A histidine on a β-strand, flanked by helices and partly hydrophobic loops, marks the site considered here. The target was a mannitol/fructose-specific phosphotransferase system IIA component (Ntr-type) from Treponema, and the binder was a nanobody.

Target sequence: MVLQQIFSENTIIMNLESESKDELFHEMVQKIVDACPAVDRKAALESLFSREEKMTTGIVYQVAIPHGVMDSIDTACGAVGISKKGIEYGSLDGNAVHYVFMFLFSADDNSGHLKALKELSCLLQKPDFTRKLSDASSPKEVLSLLRDTE

Starting nanobody: QVQLVESGGGLVQAGGSLRLSCTASGRDFSSYDMAWFRQAPGKERDRVSAIFVLFGFIWYHDSVKGRFTISRDNAKNTVYLQMNSLKPEDTAVYYCAAFNFVGGSLPEEGYYWGQGTQVTVSS

This is the structural model for those sequences.
């Protein structure tokens, strides 16, 4: 399970405070930096915003998948955020974002990128996955949901 | 690197149908997300539809939802846009695009572009 290696209890935010994409990136990157001290905050933000400028990572299902690639890390790091009020993200479907999966990938691990996103795609296709996320009461419960890729 | 060639454009009466094709050459077609864009004279290029590999998602702009259908055939390295119930406002050059929603290396513009195919809908 690649997702369980990328996310930890320390990088799961049960109720995001942000209302905009810019606020969101800063809020979630702070969680990643706190849990993964090797991650440089400025470089992470630059990577994420640079990718987002090319095409929004908010697509459907009230989900966004902001991501960036970094030369300076050996292993992927990430954060999961749940917003009860919703975030003005500029998604393709025009809806507010409530579920955010942020990834910082290592430039040296191309197969890891695809594997992580394939696992997430399988979870997102399950009919109750996002509802179970919003009903979750702890970071531990969120991690348990990420484990069930069947 | 991927090269894209659109075909299937032409002149059609309002209410008619056309099927656009975009054939890719180069490696790894099945790993690219694909999109259709259109550009009317004097306007910016607008996104019409997209089909995403990793999520199996298909997206349509509201102005074409219910009338247009995107699909792909990885064995033929081809993506299609079936356009039904065409309206004069659908008149544009239609462009096929390939991109990677996820990845560390994106094309310079975020997309690889085809040359475009003209669609003209007469009233």
């Amino acid at each position: 399970m690649v997702l369980q290696q990328i996310f930890s209890e320390n990088t799961i935010i049960m109720n995001l405070e942000s209302e905009s994409k810019d606020e969101l990136f800063h809020e979630m990157v702070q969680k990643i930096v706190d849990a993964c001290p090797a991650v440089d905050r400025k470089a992470a933000l630059e990577s994420l915003f640079s990718r987002e400028e090319k095409m929004t990572t908010g697509i459907v299902y009230q989900v966004a998948i902001p991501h960036g690639v970094m030369d300076s890390i050996d292993t992927a790091c990430g954060a999961v955020g749940i917003s009860k009020k919703g975030i003005e993200y500029g998604s393709l479907d025009g809806n507010a974002v409530h579920y955010v999966f942020m990834f910082l990938f290592s430039a040296d691990d191309n197969s890891g990128h695809l594997k992580a996103l394939k696992e997430l795609s399988c979870l997102l296709q399950k009919p109750d996955f996002t509802r179970k996320l919003s009903d979750a009461s702890s970071p531990k419960e969120v991690l348990s949901l990420l484990r069930d890729t069947e | 690197q991927v090269q894209l060639v659109e075909s299937g454009g032409g002149l059609v009466q309002a209410g008619g149908s056309l099927r656009l094709s975009c054939t890719a050459s180069g490696r790894d077609f099945s790993s690219y997300d694909m999109a259709w864009f259109r550009q009317a004279p004097g306007k910016e290029r607008d996104r019409v539809s997209a089909i995403f590999v990793l999520f199996g998602f298909i997206w349509y702009h509201d102005s074409v939802k219910g009338r247009f259908t995107i699909s792909r055939d990885n064995a033929k390295n081809t993506v299609y846009l079936q356009m039904n119930s065409l309206k004069p406002e659908d008149t544009a050059v239609y462009y096929c695009a390939a991109f990677n929603f996820v990845g560390g290396s994106l094309p310079e513009e975020g997309y690889y572009w085809g040359q475009g195919t003209q669609v003209t809908v007469s009233s």

All structures and changes in binding were computed, and none was measured in the laboratory. Residues are numbered sequentially along each chain, without an antibody numbering scheme.

In the starting model, the binder's CDR2 lay against target residues including Ile59, Leu92 and Leu117. In CDR3, Phe101 packed on the target's Thr57, Ile59 and Ile65 and made backbone hydrogen bonds to its Arg51 and His67. Each mutant was made from the best design so far, called the working design, and compared with it.

Relative to the starting nanobody, G104L was predicted to favor complex formation. The CDR3 glycine had only grazed the target's Val69, whereas leucine packed on its Arg51 and Lys54 and made a backbone hydrogen bond to Lys54. The binder's Leu106 and Glu109 also gained backbone bonds to that lysine, suggesting that the loop had settled against the helix. This mutant became the working design.

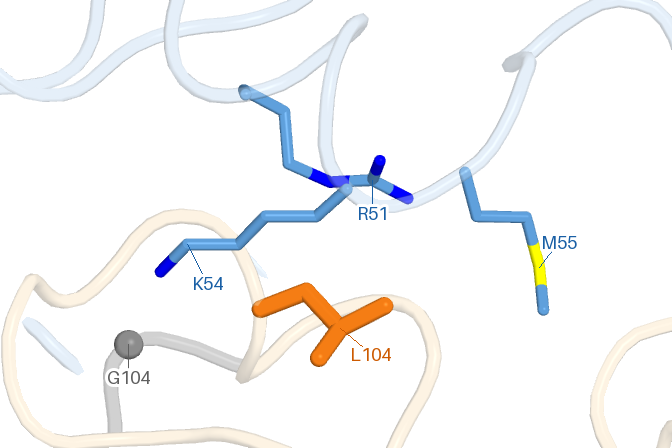
G104L near the target's Arg51, Lys54 and Met55, with the old binder laid onto the new pose (old side chain gray, new orange, target residues blue). These views use one predicted model apiece and draw its polar contacts as dashes; the text goes by what most predictions agree on, which may be fewer bonds.

The L104I/E109D mutant engaged the target about as strongly as the working design in the prediction. Ile104 packed on the target's Val69, Asn110 and His113 instead of Arg51 and Lys54, while binder position 109 lost its bond to Lys54. New backbone bonds to the target's His67 and His113 may have compensated. Neither mutation was kept.

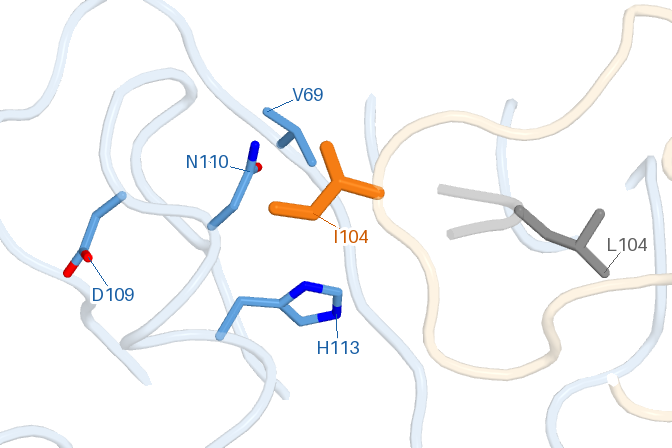
L104I beside the target's Val69, Asp109, Asn110 and His113, with the old binder laid onto the new pose.

For F101Y/S105R, the modelled interface bound worse. Tyr101 added hydrogen bonds to the target backbone at Thr56 and Thr57, but Arg105 lost the serine's contact with target Arg51, and the binder's Leu104 let go of Lys54. Either a buried hydroxyl or added positive charge near basic target residues could have been costly. The pair was discarded.

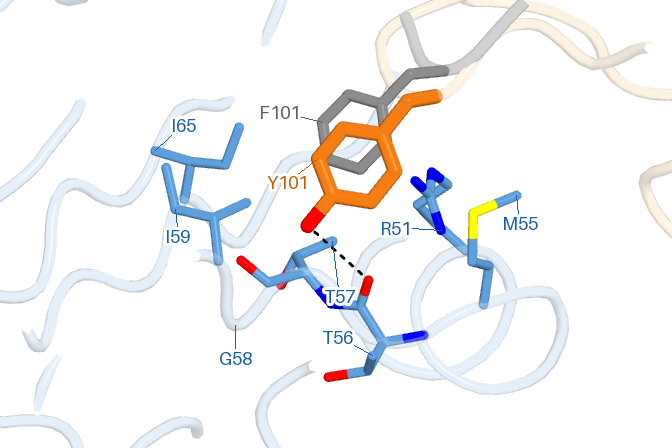
F101Y among target residues including Arg51, Met55, Thr56 and Thr57.

Following V102F, the binder was expected to bind more weakly. Valine had packed on the target's His113 and Leu117; phenylalanine kept Leu117 but otherwise reached Ile65 and His67. The pose shifted, and the binder's Phe101 and Leu104 lost contacts, suggesting too little room for a ring. Valine stayed.

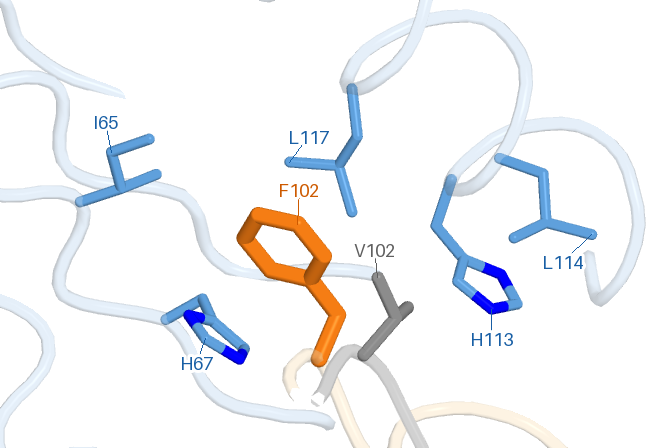
V102F amid the target's Ile65, His67, His113, Leu114 and Leu117.

Introducing D28G/F101W left the predicted affinity about the same. Position 28, in CDR1, had no stable target contact in either form. Trp101 gave up the target's Met55 but preserved the other contacts of phenylalanine, so a larger aromatic ring appeared tolerable. The working design was unchanged.

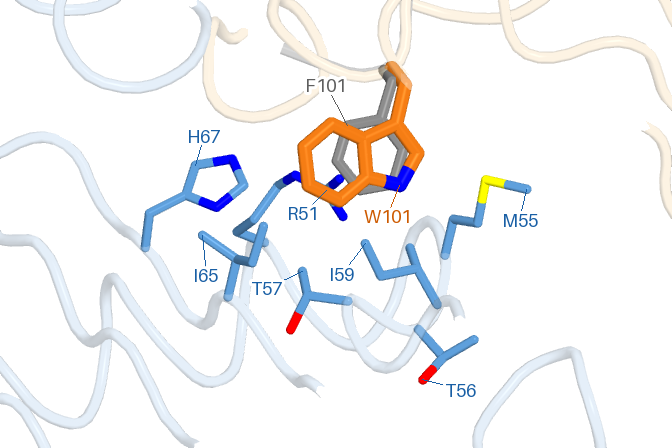
F101W with target residues including Arg51, Thr57, Ile59, Ile65 and His67.

G103D/G110F probably left the binder holding the target more tightly, according to the model. Neither CDR3 glycine had made a lasting contact. Asp103 now formed a backbone hydrogen bond to the target's His67, and Phe110 packed on its Arg51, Lys54 and Met55, although the binder's Leu104 withdrew from Arg51. Methionine and the aliphatic stems of basic residues offer a plausible seat for a ring, but the two contributions were not separated. Both mutations were carried forward.

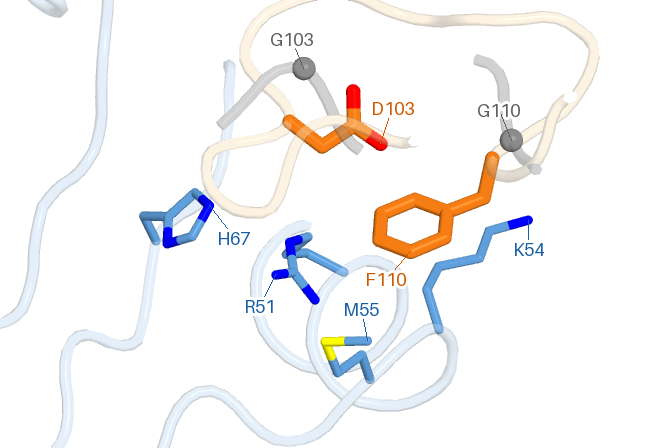
G110F and G103D with the target's Arg51, Lys54, Met55 and His67.

Compared with this working design, F101V appeared in the model to disfavor complex formation. Valine retained the backbone bond to the target's Arg51 and the packing on Ile59, but lost Met55, Thr57 and the bond to His67. It was probably too short to fill the space, and Phe101 was retained.

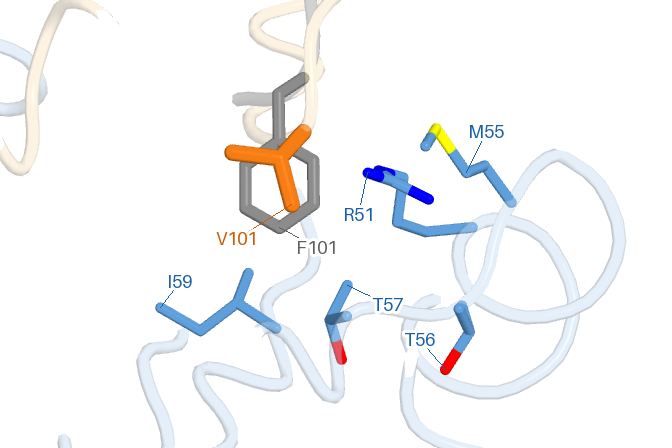
F101V facing the target's Arg51, Met55, Thr56, Thr57 and Ile59.

The G56K/V102A mutant was computed to engage the target more strongly than the working design. In CDR2, Lys56 packed on the target's Gln125, where glycine had made no regular contact. Ala102 exchanged valine's packing on target Leu117 for a backbone bond to His113. A small side chain may have let the loop approach more closely, though either mutation could account for the gain. Both entered the working design.

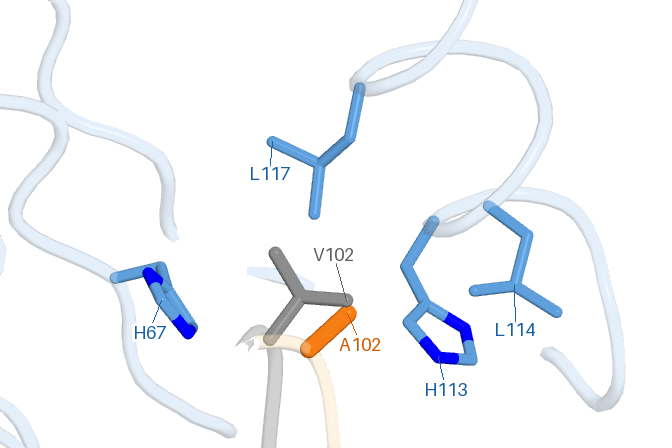
V102A beside the target's His67, His113, Leu114 and Leu117.

With F52Y/E108D, the interface was predicted to bind worse. Phe52 of CDR2 had packed on the target's Met55, Ile59 and Leu92, and tyrosine lost Ile59. Binder position 108 only brushed target Lys54 with either acid. A hydroxyl may have suited the hydrophobic patch poorly, but its effect was not isolated. The mutant was set aside.

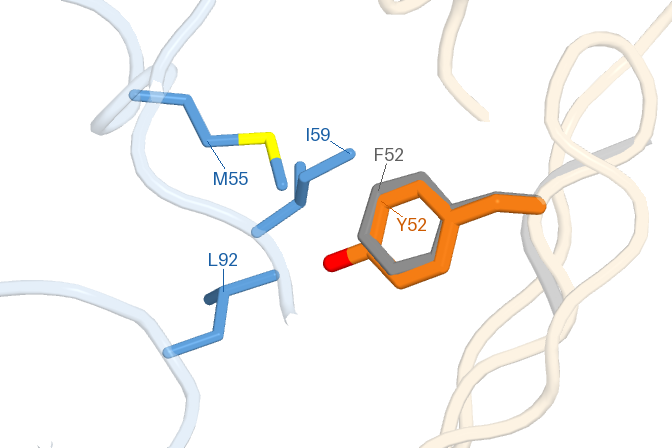
F52Y against the target's Met55, Ile59 and Leu92.

After F57V/F101L, modelled binding was weaker. Val57 in CDR2 kept the target's Val60 but lost Ile59. Leu101 preserved both backbone bonds, yet packed on the target's Met55 and Ile59 and no longer on Thr57 and His67. As with valine at 101, an aliphatic group may have been a poor substitute for the ring. Neither change was adopted.

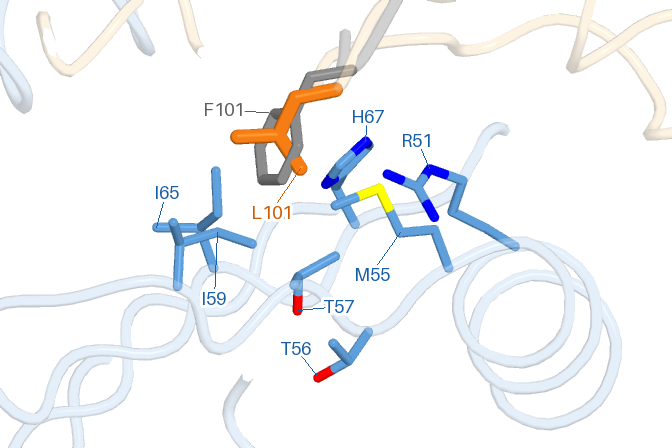
F101L among target residues including Met55, Thr57, Ile59 and His67.

Introducing F52I/P107H roughly preserved the computed affinity. Ile52 touched only Met55 of its three former target partners, and His107 lost proline's backbone bond to target Lys54. Binder residues 104 to 106 made new contacts, including a replacement bond to Lys54, which perhaps offset these losses. Losing Ile59 was therefore unlikely to explain the F52Y/E108D result alone. The working design stood.

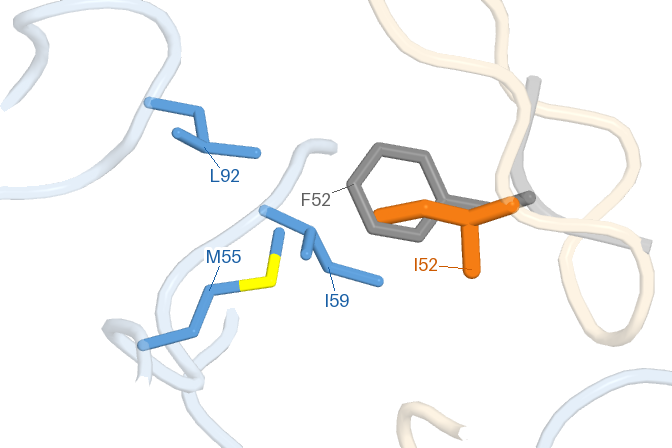
F52I near the target's Met55, Ile59 and Leu92.

L54D/L104V was expected to leave the binder less tightly bound. Asp54 in CDR2 kept the backbone bond to the target's Ser121 but lost leucine's packing on Leu117 and Lys118. Val104 retained the target's Phe105 and His113 and added Val69, while the binder's Ala102 lost its bond to His113. Replacing hydrophobic packing with a carboxylate was the likelier cause, and the pair was dropped.

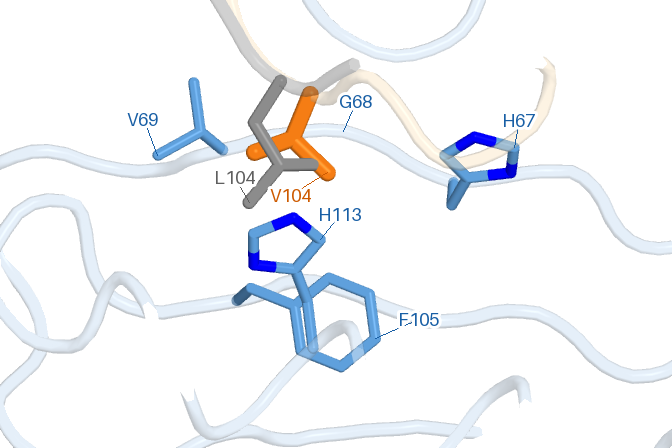
L104V with the target's His67, Gly68, Val69, Phe105 and His113.

The reversion L104G seemed, by calculation, to leave complex formation essentially unaffected. Packing on the target's Phe105 and His113 gave way to glancing contacts, while the binder's Ala102 gained a backbone bond to His67. Leucine's earlier advantage thus appeared to depend on its surroundings, perhaps because Phe110 now covered Arg51 and Lys54. Leu104 remained in the working design.

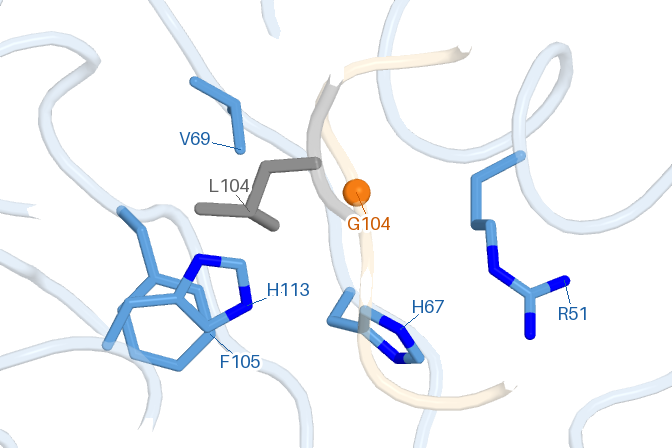
L104G near the target's Arg51, His67, Val69, Phe105 and His113.

The L54I/F57V mutant engaged the target more strongly in the prediction. Ile54 preserved leucine's contacts with the target's Leu117, Lys118 and Ser121, and Val57 again kept only Val60. Between them, the binder's Phe55 gained packing on target Leu117 and Leu120, suggesting a closer fit of CDR2 to the helix. This result also pointed to F101L as the likelier liability in F57V/F101L. Both mutations were carried forward.

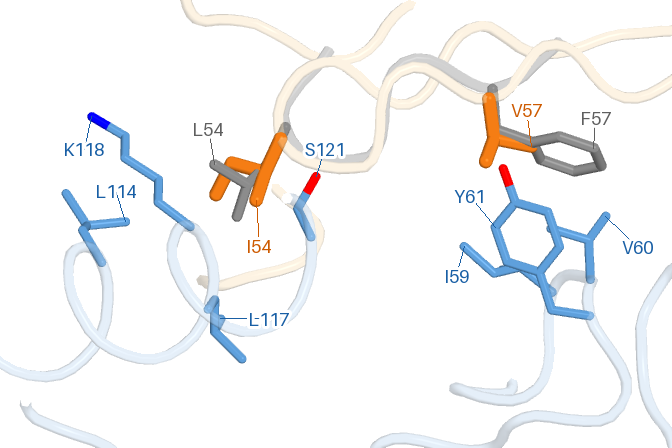
L54I and F57V with target residues including Ile59, Val60, Leu117, Lys118 and Ser121.

For D103G/L104G, the modelled interface bound about as before. Asp103 had by now only skimmed the target's Arg51, whereas glycine made backbone bonds to Arg51 and His67. Gly104 surrendered packing on the target's Val69, Phe105 and His113, and the binder's Leu106 lost Ser50 and Arg51. Neither replaced side chain seemed essential, hinting that Phe110 had supplied the earlier G103D/G110F gain. The reversions were not kept.

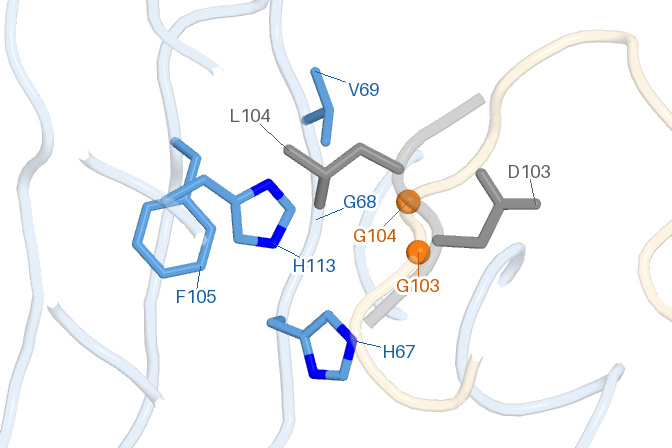
L104G and D103G beside the target's His67, Gly68, Val69, Phe105 and His113.

Following F101Y/Y111H, the binder was predicted to bind far more weakly. Tyr101 again bonded to the backbone of target Thr57 and packed widely, but lost His67. His111 in CDR3 lost a marginal contact with target Met55, and the binder's Phe55 left Leu117 and Leu120. Tyrosine at 101 had now accompanied two losses, although it was never tested alone and the contacts did not clearly explain the size of this one. The pair was rejected.

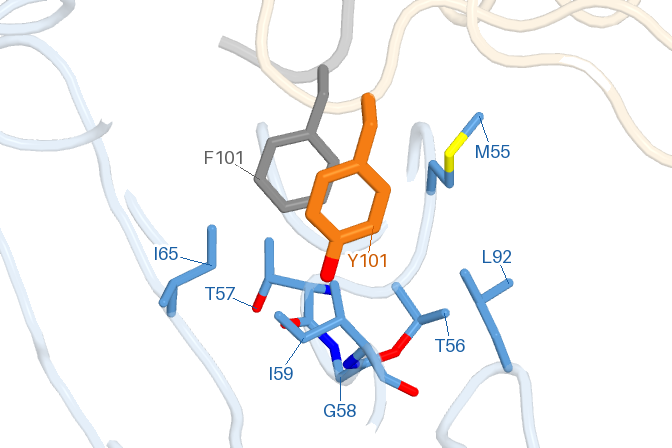
F101Y among target residues including Met55, Thr56, Thr57, Ile59 and Ile65.

The best design overall carried L54I/G56K/F57V/V102A/G103D/G104L/G110F. It was predicted to bind far better than the starting nanobody, with a confidently modelled interface.

Final sequence: QVQLVESGGGLVQAGGSLRLSCTASGRDFSSYDMAWFRQAPGKERDRVSAIFVIFKVIWYHDSVKGRFTISRDNAKNTVYLQMNSLKPEDTAVYYCAAFNFADLSLPEEFYYWGQGTQVTVSS

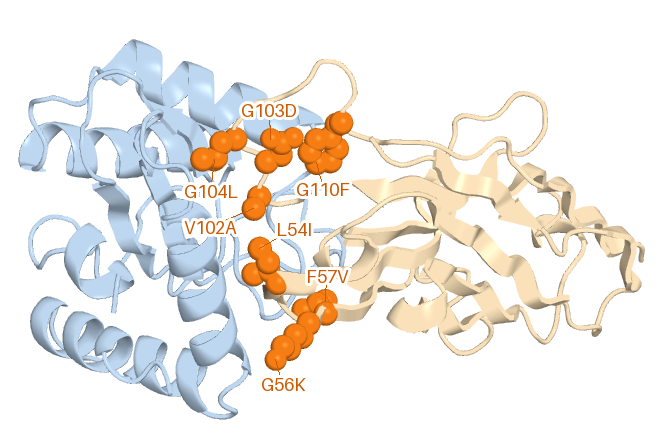
The final complex, with the target pale blue, the binder pale orange and side chains that differ from the start as orange spheres.

For this target, the predictions favored hydrophobic packing from CDR2 together with backbone hydrogen bonds from CDR3. In CDR2, they favored a nonpolar residue at 52 against the target's Met55, Ile59 and Leu92, and an aliphatic one at 54 against Leu117 and Lys118. Valine sufficed at 57, and Lys56 reached target Gln125. The binder's Phe55, on the helix bearing Leu117 and Leu120, and its Trp59, on Leu92, also carried the interface but were never varied.

In CDR3, the predictions favored phenylalanine at 101 beside the target's His67, with tryptophan tolerated, a small residue at 102 near His113, and a ring at 110 over Arg51, Lys54 and Met55. With that ring present, positions 103 and 104 accepted glycine. They disfavored valine at binder position 101 and a bulky ring at 102. On the less certain evidence of paired mutations, they also argued against leucine or tyrosine at 101, tyrosine at 52 and aspartate at 54.